The target is a bacterial SET domain-containing protein.

Target sequence: MGIDENAFAYVLDTIPLGYIAPSPVHGNGLFARCAIPAGSVIATLDGQVMSWSTYRELRDSIDSTSPILFYEWNALEQNTLLVRPFRTKYSFINHSRSPNLQIERFPLRVVALSDIAQDEEFLLDYRKEPLNEEYLNGHGRTYL

Starting minibinder sequence: MTEEEKYEQDRKSFILLIKVLKELIELAEDPNNPPEDIDIEEELEKIKKKYGEEEIKSVERWIRRVLNFLFN

Modelled complex:
Amino acid sequence: MGIDENAFAYVLDTIPLGYIAPSPVHGNGLFARCAIPAGSVIATLDGQVMSWSTYRELRDSIDSTSPILFYEWNALEQNTLLVRPFRTKYSFINHSRSPNLQIERFPLRVVALSDIAQDEEFLLDYRKEPLNEEYLNGHGRTYL
Amino acid sequence: MTEEEKYEQDRKSFILLIKVLKELIELAEDPNNPPEDIDIEEELEKIKKKYGEEEIKSVERWIRRVLNFLFN
């Protein structure tokens, strides 16, 4: 099965220096378009702050068939999320215990840990984020 | 502002944002409205009139990003 030409039509380009492609790590990943020096900010992460319980309630009560309405999030604290109702390139950054990116705060942003070569896959260690116990016992248990 | 009031404000803003985004997707998918005919600033003004300028203020940046994504 090839890539649907509209597969990425509803992904907001919040990381212009990244491109989406099949990943040897997991599914599709995000790859550097060019060499990126250590310390570069590749994305600023934004959204609305809410508790985990509020997010779960909204996610479960709002059913959308639209491909652009996609509940992407970052953990700010164990039970506090930054939530956005659309899909961005951030969601394509795969997990690795040997990352080349990290998330820094104030503002929440994705920063190169090391020099990243052109076509190198962007990788984050999601274990360093303050993930909720519900996530860690579910998807996080197998993925991280 | 209390922590509870902050979360309730953010919840209300998120619900409004979802509602606006759903309407913009419907506009973009309407065959009678070619994307090249849509004026982003006009649409933003319509949204502000419909929902209130103060209510839109906290989510305006996202609405602009989606307008540009859909119609630019």

All structures and binding effects described here were predicted by computer, not measured in experiments.

The starting design served as the initial reference. The first variant changed binder Tyr7 to Trp and Val66 to Ile. Tyr7 had hydrogen-bonded to target Thr80, while Val66 had no stable contact. Predicted binding was essentially unchanged, and the reference stood. Trp7 lay against target Met50 and Ser51, and Ile66 reached Phe86, so added packing may have offset the lost hydrogen bond.

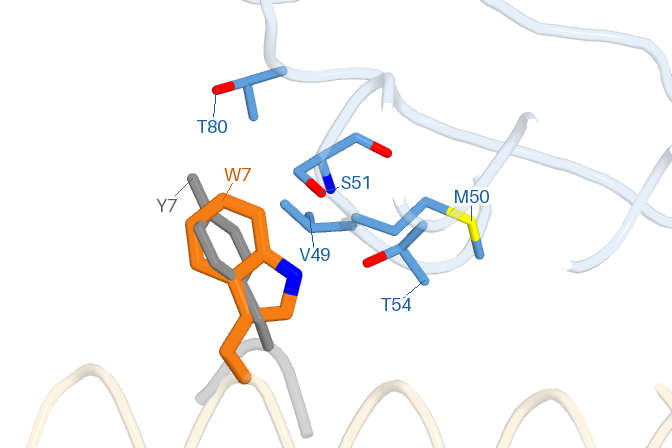
Tyr7 to Trp near target Met50, Ser51 and Thr80, with the old side chain gray, the new one orange and target residues blue. Dashes in these pictures mark polar contacts in a single prediction; some don't hold up in repeat predictions, and the text doesn't count them.

The next variant changed binder Leu21, which touched target Leu69 and Pro85, to Tyr, and binder Phe69, which touched target Ala9, Tyr10 and Leu12, to Tyr. It came out level in the prediction and was set aside. Tyr21 met target Ile68 and Phe86, while Tyr69 shifted to Leu12, Asp13 and Thr14, apparently exchanging one set of contacts for a comparable one.

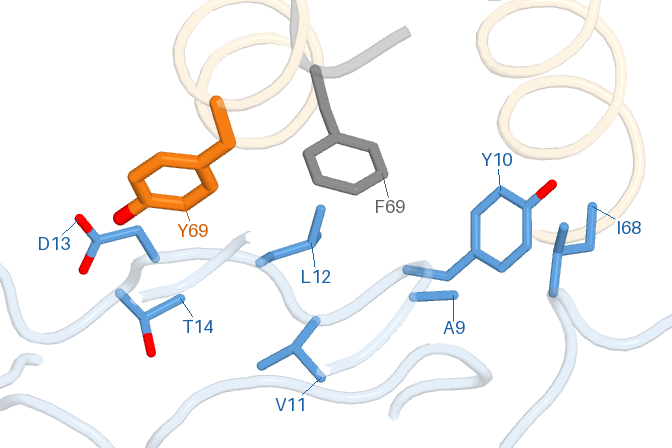
Phe69 to Tyr beside target residues Ala9 through Thr14.

Binder Arg11, resting against Thr54 in a target helix, was mutated to Lys. Predicted binding stayed about the same, so the reference was retained. Lys11 kept that contact, reached target Leu58 and formed a salt bridge with Glu57. Such bridges often contribute little when water competes for the charges.

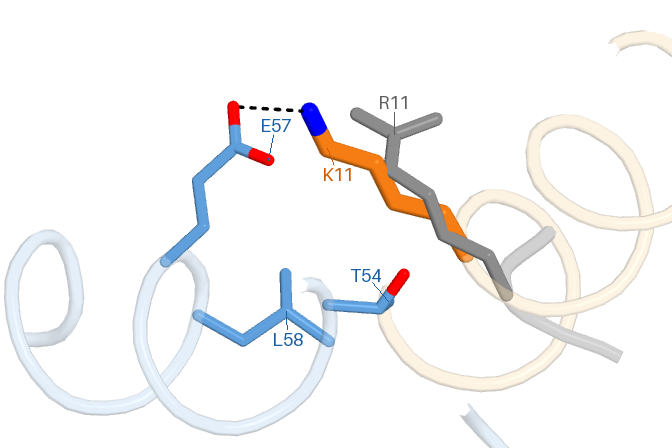
Arg11 to Lys with target Thr54, Glu57 and Leu58.

Binder Lys22, in helix 1, lay against Leu69 in a target loop and was mutated to Phe. Predicted binding was reduced, and the mutation was dropped. The variant could not be placed reliably on the target, leaving no contacts to explain the loss.

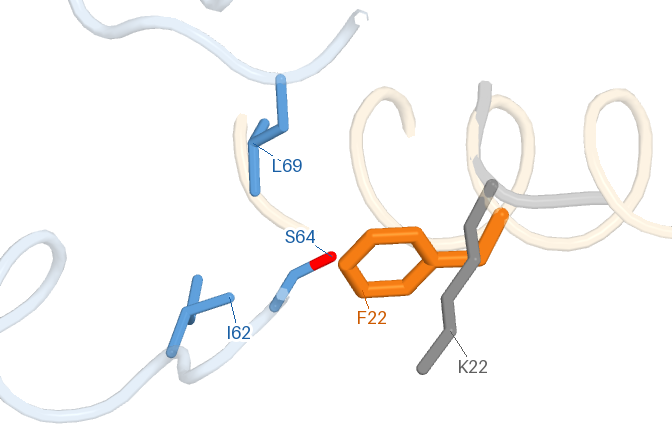
Lys22 to Phe near target Ile62, Ser64 and Leu69.

Two mutations in binder helix 4 followed, Trp62 to Lys and Phe69 to Thr. Trp62 had covered target Asp46, Gly47 and Phe86, and Phe69 had covered Ala9, Tyr10 and Leu12. This variant came out behind in the prediction and was discarded. Its placement was uncertain, and although removing two aromatic rings may have cost packing, neither mutation could be blamed individually.

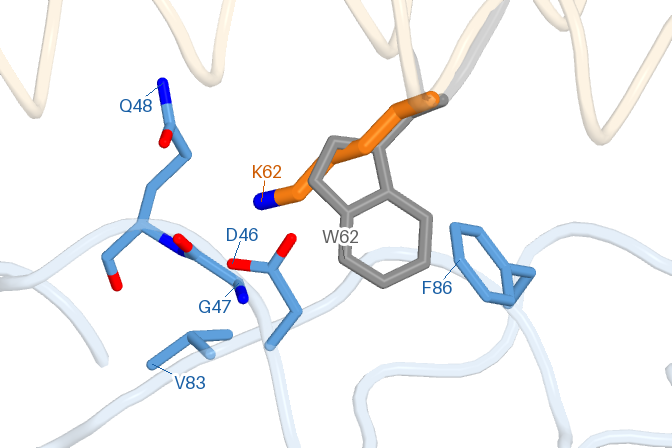
Trp62 to Lys, with the variant laid onto the earlier design's pose, near target Asp46, Gly47 and Phe86.

Binder Glu29, which had no lasting target contact, was changed to Phe, and Ser58, a binder loop residue grazing target Gln48, to Gln. The pair reduced predicted binding and was not kept. No dependable binding geometry emerged, and the sparse original contacts offered no explanation.

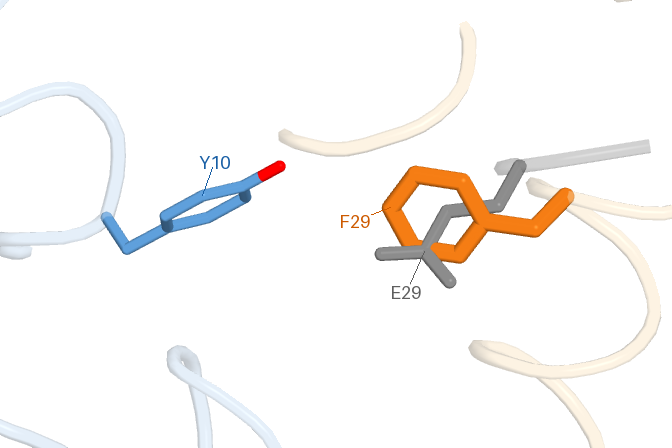
Glu29 to Phe near target Tyr10.

Another variant combined binder Glu29 to Asp with Arg61 to Lys. Of the two, only Arg61 had a regular partner, forming a salt bridge with target Asp46. Predicted binding was reduced, and the reference remained. The complex was too uncertain to interpret. Both mutations preserved charge, so side-chain reach or shape may have mattered.

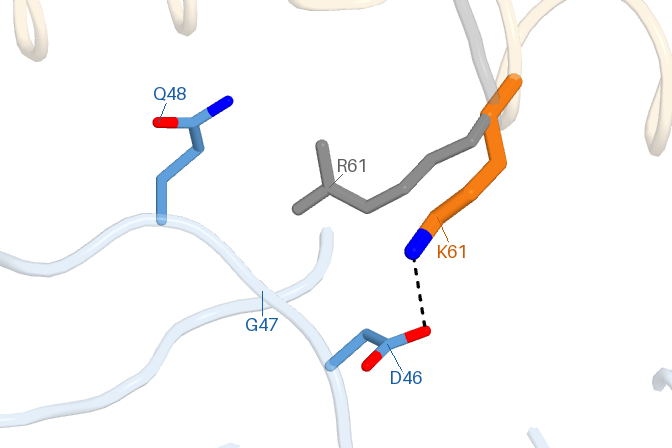
Arg61 to Lys with target Asp46, Gly47 and Gln48.

Binder Arg11, the neighbor of target Thr54, was changed to Met, together with the noncontacting Val66 to Lys. The variant fell behind in the prediction and was rejected. With no trustworthy model of the complex, the effects of removing one charge and introducing another could not be separated.

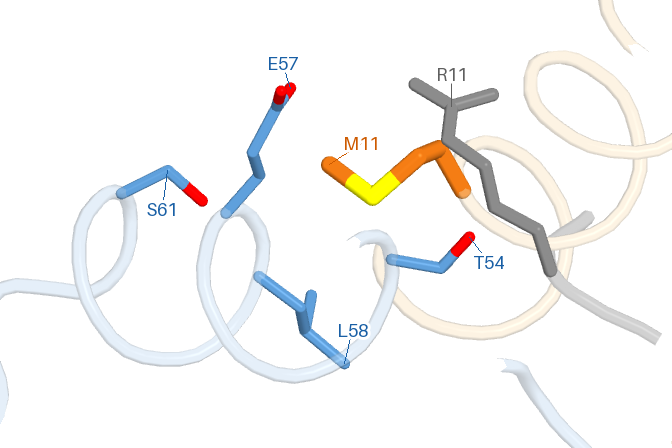
Arg11 to Met with target Thr54, Glu57 and Leu58.

Binder Arg11 to Lys, beside target Thr54, was then paired with Ile25 to Glu, at a position touching target Ile68. Predicted binding improved, and this variant became the reference. Lys11 again paired with target Glu57, while Glu25 lay against Tyr10 and Ile68 and hydrogen-bonded to the Ile68 backbone. Because Lys11 alone had been neutral, Glu25 was the likelier source of the gain. Loops often expose backbone NH groups that a carboxylate can satisfy and a hydrocarbon cannot.

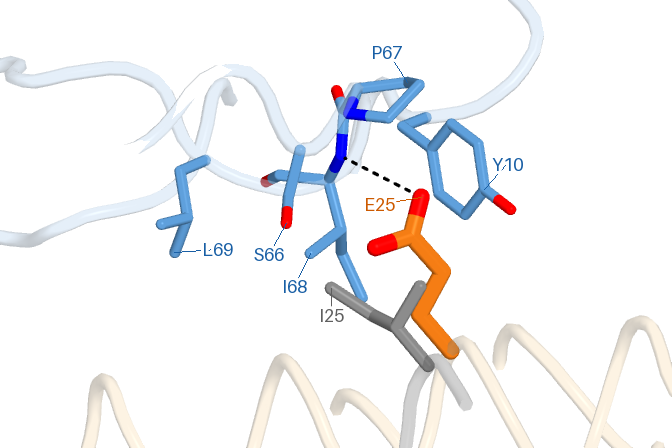
Ile25 to Glu with target Tyr10, Ser66, Pro67 and Ile68.

On this reference, binder Ile18 was changed to Val and Glu25 to Ile. Ile18 had contacted target Ile62, Leu69, Tyr71 and Pro85, and Glu25 had held the Ile68 backbone. Predicted binding was reduced, so neither mutation was kept. The shorter Val18 lost target Tyr71 and Pro85, and Ile25 could not form the hydrogen bond. Either loss might have contributed.

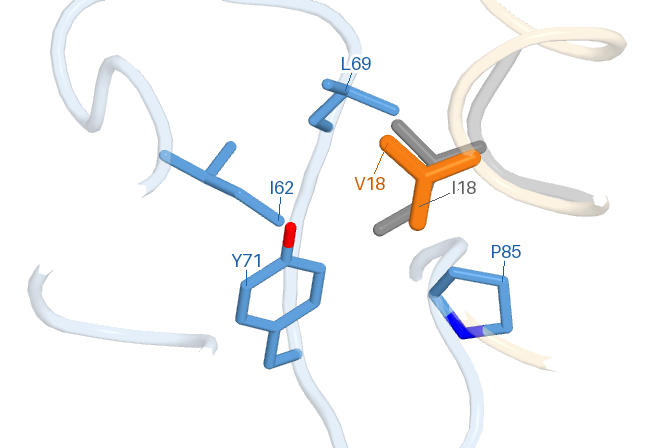
Ile18 to Val with target Ile62, Leu69, Tyr71 and Pro85.

The next mutations were binder Asp10 to Ala, beside Val49 in a target strand, and Glu25 to Leu, beside target Tyr10 and Ile68. The variant came out behind in the prediction and was dropped. Ala10 only brushed target Gln48 and Val49, while Leu25 touched Tyr10, Pro67 and Ile68 without hydrogen bonding. Nonpolar contact seemingly did not replace what the two acidic side chains had provided.

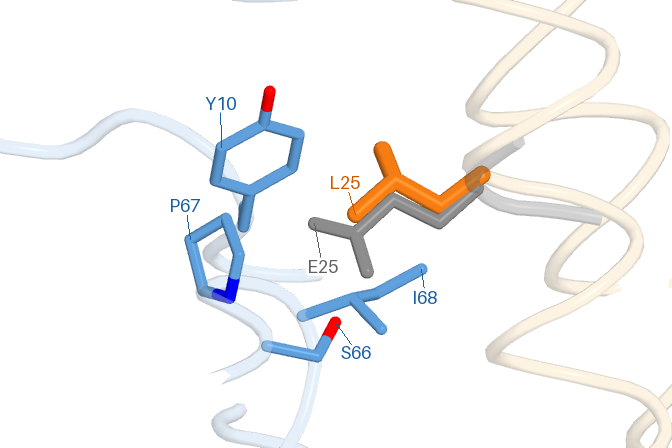
Glu25 to Leu with target Tyr10, Pro67 and Ile68.

Binder Trp62, now lying against target Leu12, Asp46 and Phe86, was mutated to Gln. Predicted binding improved greatly, and the variant became the reference, carrying Lys11, Glu25 and Gln62. Gln62 still touched target Asp46 and Phe86 and added a hydrogen bond to Gln48. Binder Ser58 also bonded to that glutamine, and binder Arg65 settled against target Thr14 and Asp46. A smaller, neutral amide probably suited this partly polar surface and let its neighbors approach.

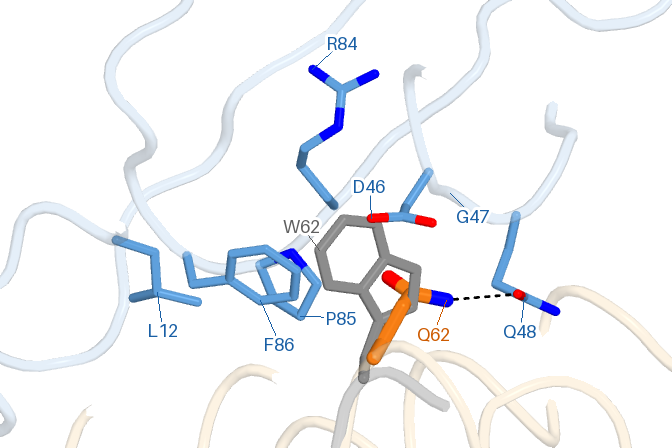
Trp62 to Gln with target Leu12, Asp46, Gln48 and Phe86.

Binder Arg61, the salt-bridge partner of target Asp46, was changed to Ser. This reduced predicted binding, and Arg was retained. Ser61 scarcely reached the aspartate, and binder Gln62 and Arg65 also lost their packing against it. Arginine's long reach and broad charged tip likely supported this cluster, consistent with the earlier setback involving Lys61.

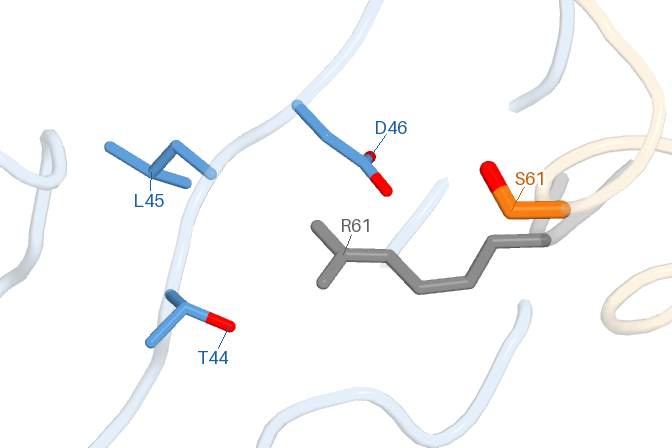
Arg61 to Ser with target Thr44, Leu45 and Asp46.

Binder Lys22 to Phe was tried on this reference, where the lysine touched target Leu69 and formed a salt bridge with Asp63. Predicted binding was about unchanged, and Lys stayed. Phe22 lay along target Ser64, Ser66 and Leu69, perhaps compensating for the lost bridge and for binder Glu25 losing its backbone hydrogen bond. The same mutation had been unfavorable in the starting design, so its effect depended on the surrounding sequence.

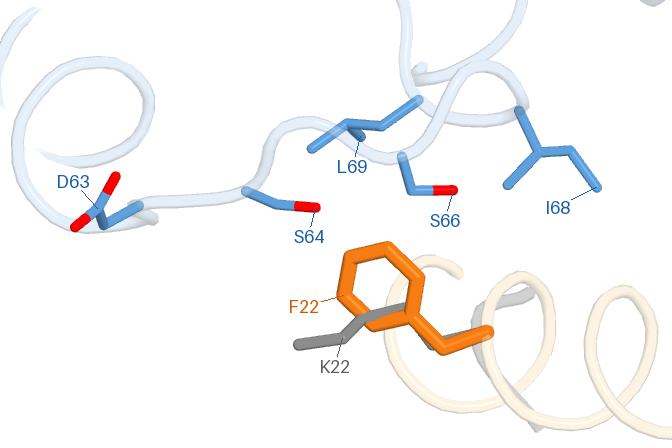
Lys22 to Phe with target Asp63, Ser64, Ser66 and Leu69.

Binder Glu25 was next changed to Ile on its own. It had run along target Ser66, Pro67 and Ile68, hydrogen-bonding to Ser66 and the Ile68 backbone. The variant came out far behind in the prediction and was rejected. Ile25 touched only target Tyr10. This isolated mutation supported the inference that the loop favored a hydrogen-bond acceptor over a hydrophobic side chain.

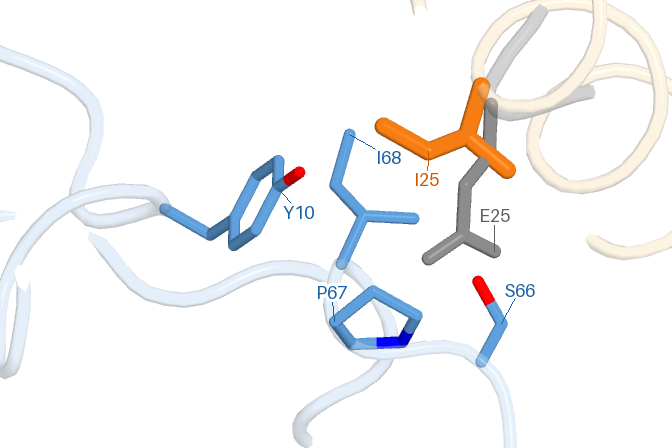
Glu25 to Ile with target Tyr10, Ser66, Pro67 and Ile68.

Binder Asp10, hydrogen-bonded to the target Val49 backbone, was changed to Gln, and binder Leu70, touching target Ile68, to Phe. The prediction showed no clear difference, so the reference stood. Gln10 kept the hydrogen bond and Phe70 added contact with target Tyr10, but binder Ser58 and Val59 lost target Gln48, possibly canceling any gain.

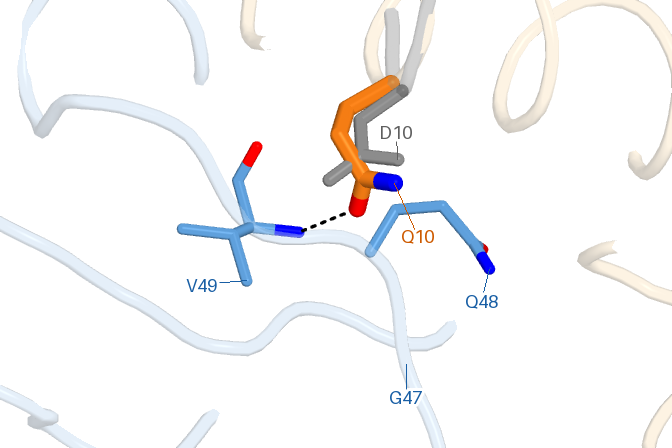
Asp10 to Gln with target Gly47, Gln48 and Val49.

Binder Asp10 to Gln was also tested alone, again replacing the partner of the target Val49 backbone. Predicted binding held steady, and Asp was kept. Gln10 preserved the bond and touched target Gln48, suggesting that hydrogen bonding mattered more here than negative charge.

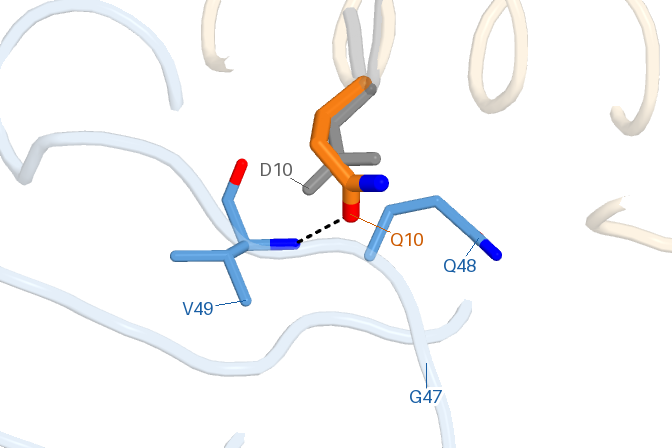
Asp10 to Gln as a single mutation, with target Gly47, Gln48 and Val49.

Binder Phe69, resting on target Tyr10, Val11 and Leu12, was mutated to Met. The variant tied with the reference in the prediction and was not adopted. Met69 touched the same residues, so this patch appeared to accept a large hydrophobic side chain without requiring a ring.

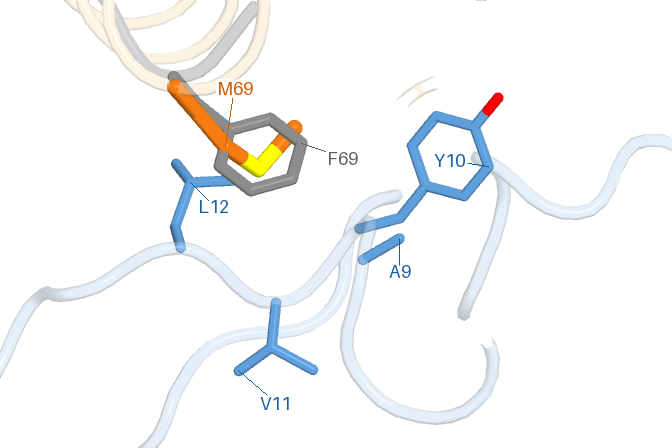
Phe69 to Met with target Tyr10, Val11 and Leu12.

Binder Glu29 to Met was combined with Gln62 to Arg. Glu29 had grazed target Tyr10, while Gln62 had touched Asp46 and Phe86 and hydrogen-bonded to Gln48. Predicted binding was sharply reduced, and the reference was kept. Met29 remained peripheral. Arg62 formed a salt bridge with target Asp46 and bonded to the Gly47 backbone, but binder positions 58 and 62 both lost their hydrogen bonds to target Gln48. Crowding another positive charge beside binder Arg61 and Arg65 may have been costly, although a role for Met29 could not be excluded.

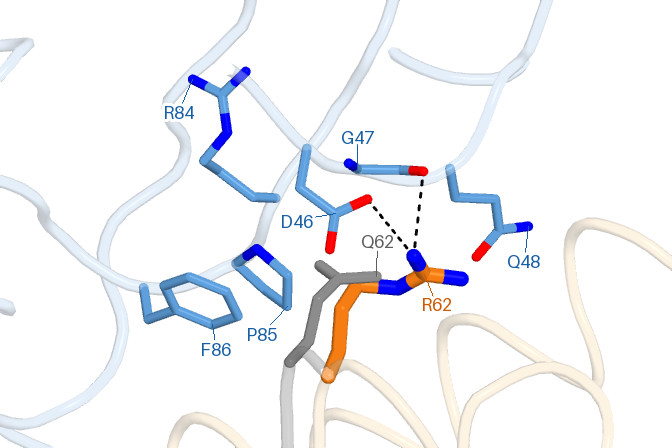
Gln62 to Arg with target Asp46, Gly47, Gln48 and Phe86.

The best design overall carried Arg11 to Lys, Ile25 to Glu and Trp62 to Gln. It came out far ahead of the starting design in the prediction, with a confidently modelled interface.

Final sequence: MTEEEKYEQDKKSFILLIKVLKELEELAEDPNNPPEDIDIEEELEKIKKKYGEEEIKSVERQIRRVLNFLFN

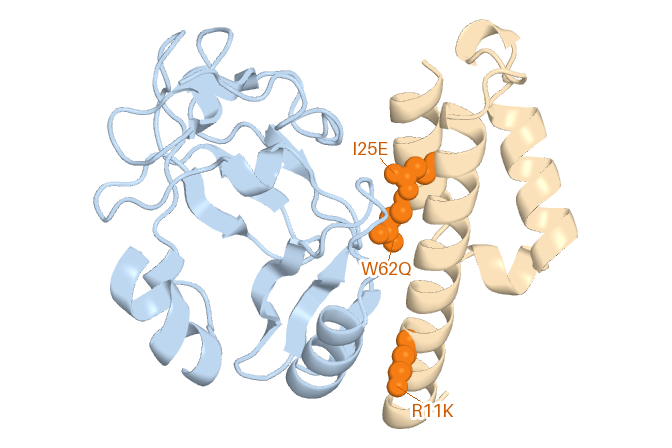
The final complex, with the target pale blue, the binder pale orange and side chains that differ from the start as orange spheres.

The predictions favored a hydrophobic center flanked by well-placed polar groups. In binder helix 1, Phe14, Ile15, Leu17, Ile18 and Leu21 covered a surface including target Met50, Leu58, Leu69, Tyr71 and Pro85, although most of these binder positions were never varied. In helix 4, position 69 accepted either Phe or Met against target Tyr10, Val11 and Leu12.

The clearest predicted preferences were for binder Glu25 to hydrogen-bond to the target loop from Ser66 to Ile68, for the neutral Gln62 to engage target Gln48, and for Arg61 to pair with target Asp46. Binder position 10 accepted Asp or Gln against the target Val49 backbone, and position 11 accepted Arg or Lys. The predictions argued against a hydrophobic residue at binder position 25, a short one at 61 and a bulky Trp at 62. Less certainly, because these mutations came in pairs, they also disfavored a positive charge at 62, a smaller side chain at 18 and replacing Glu29.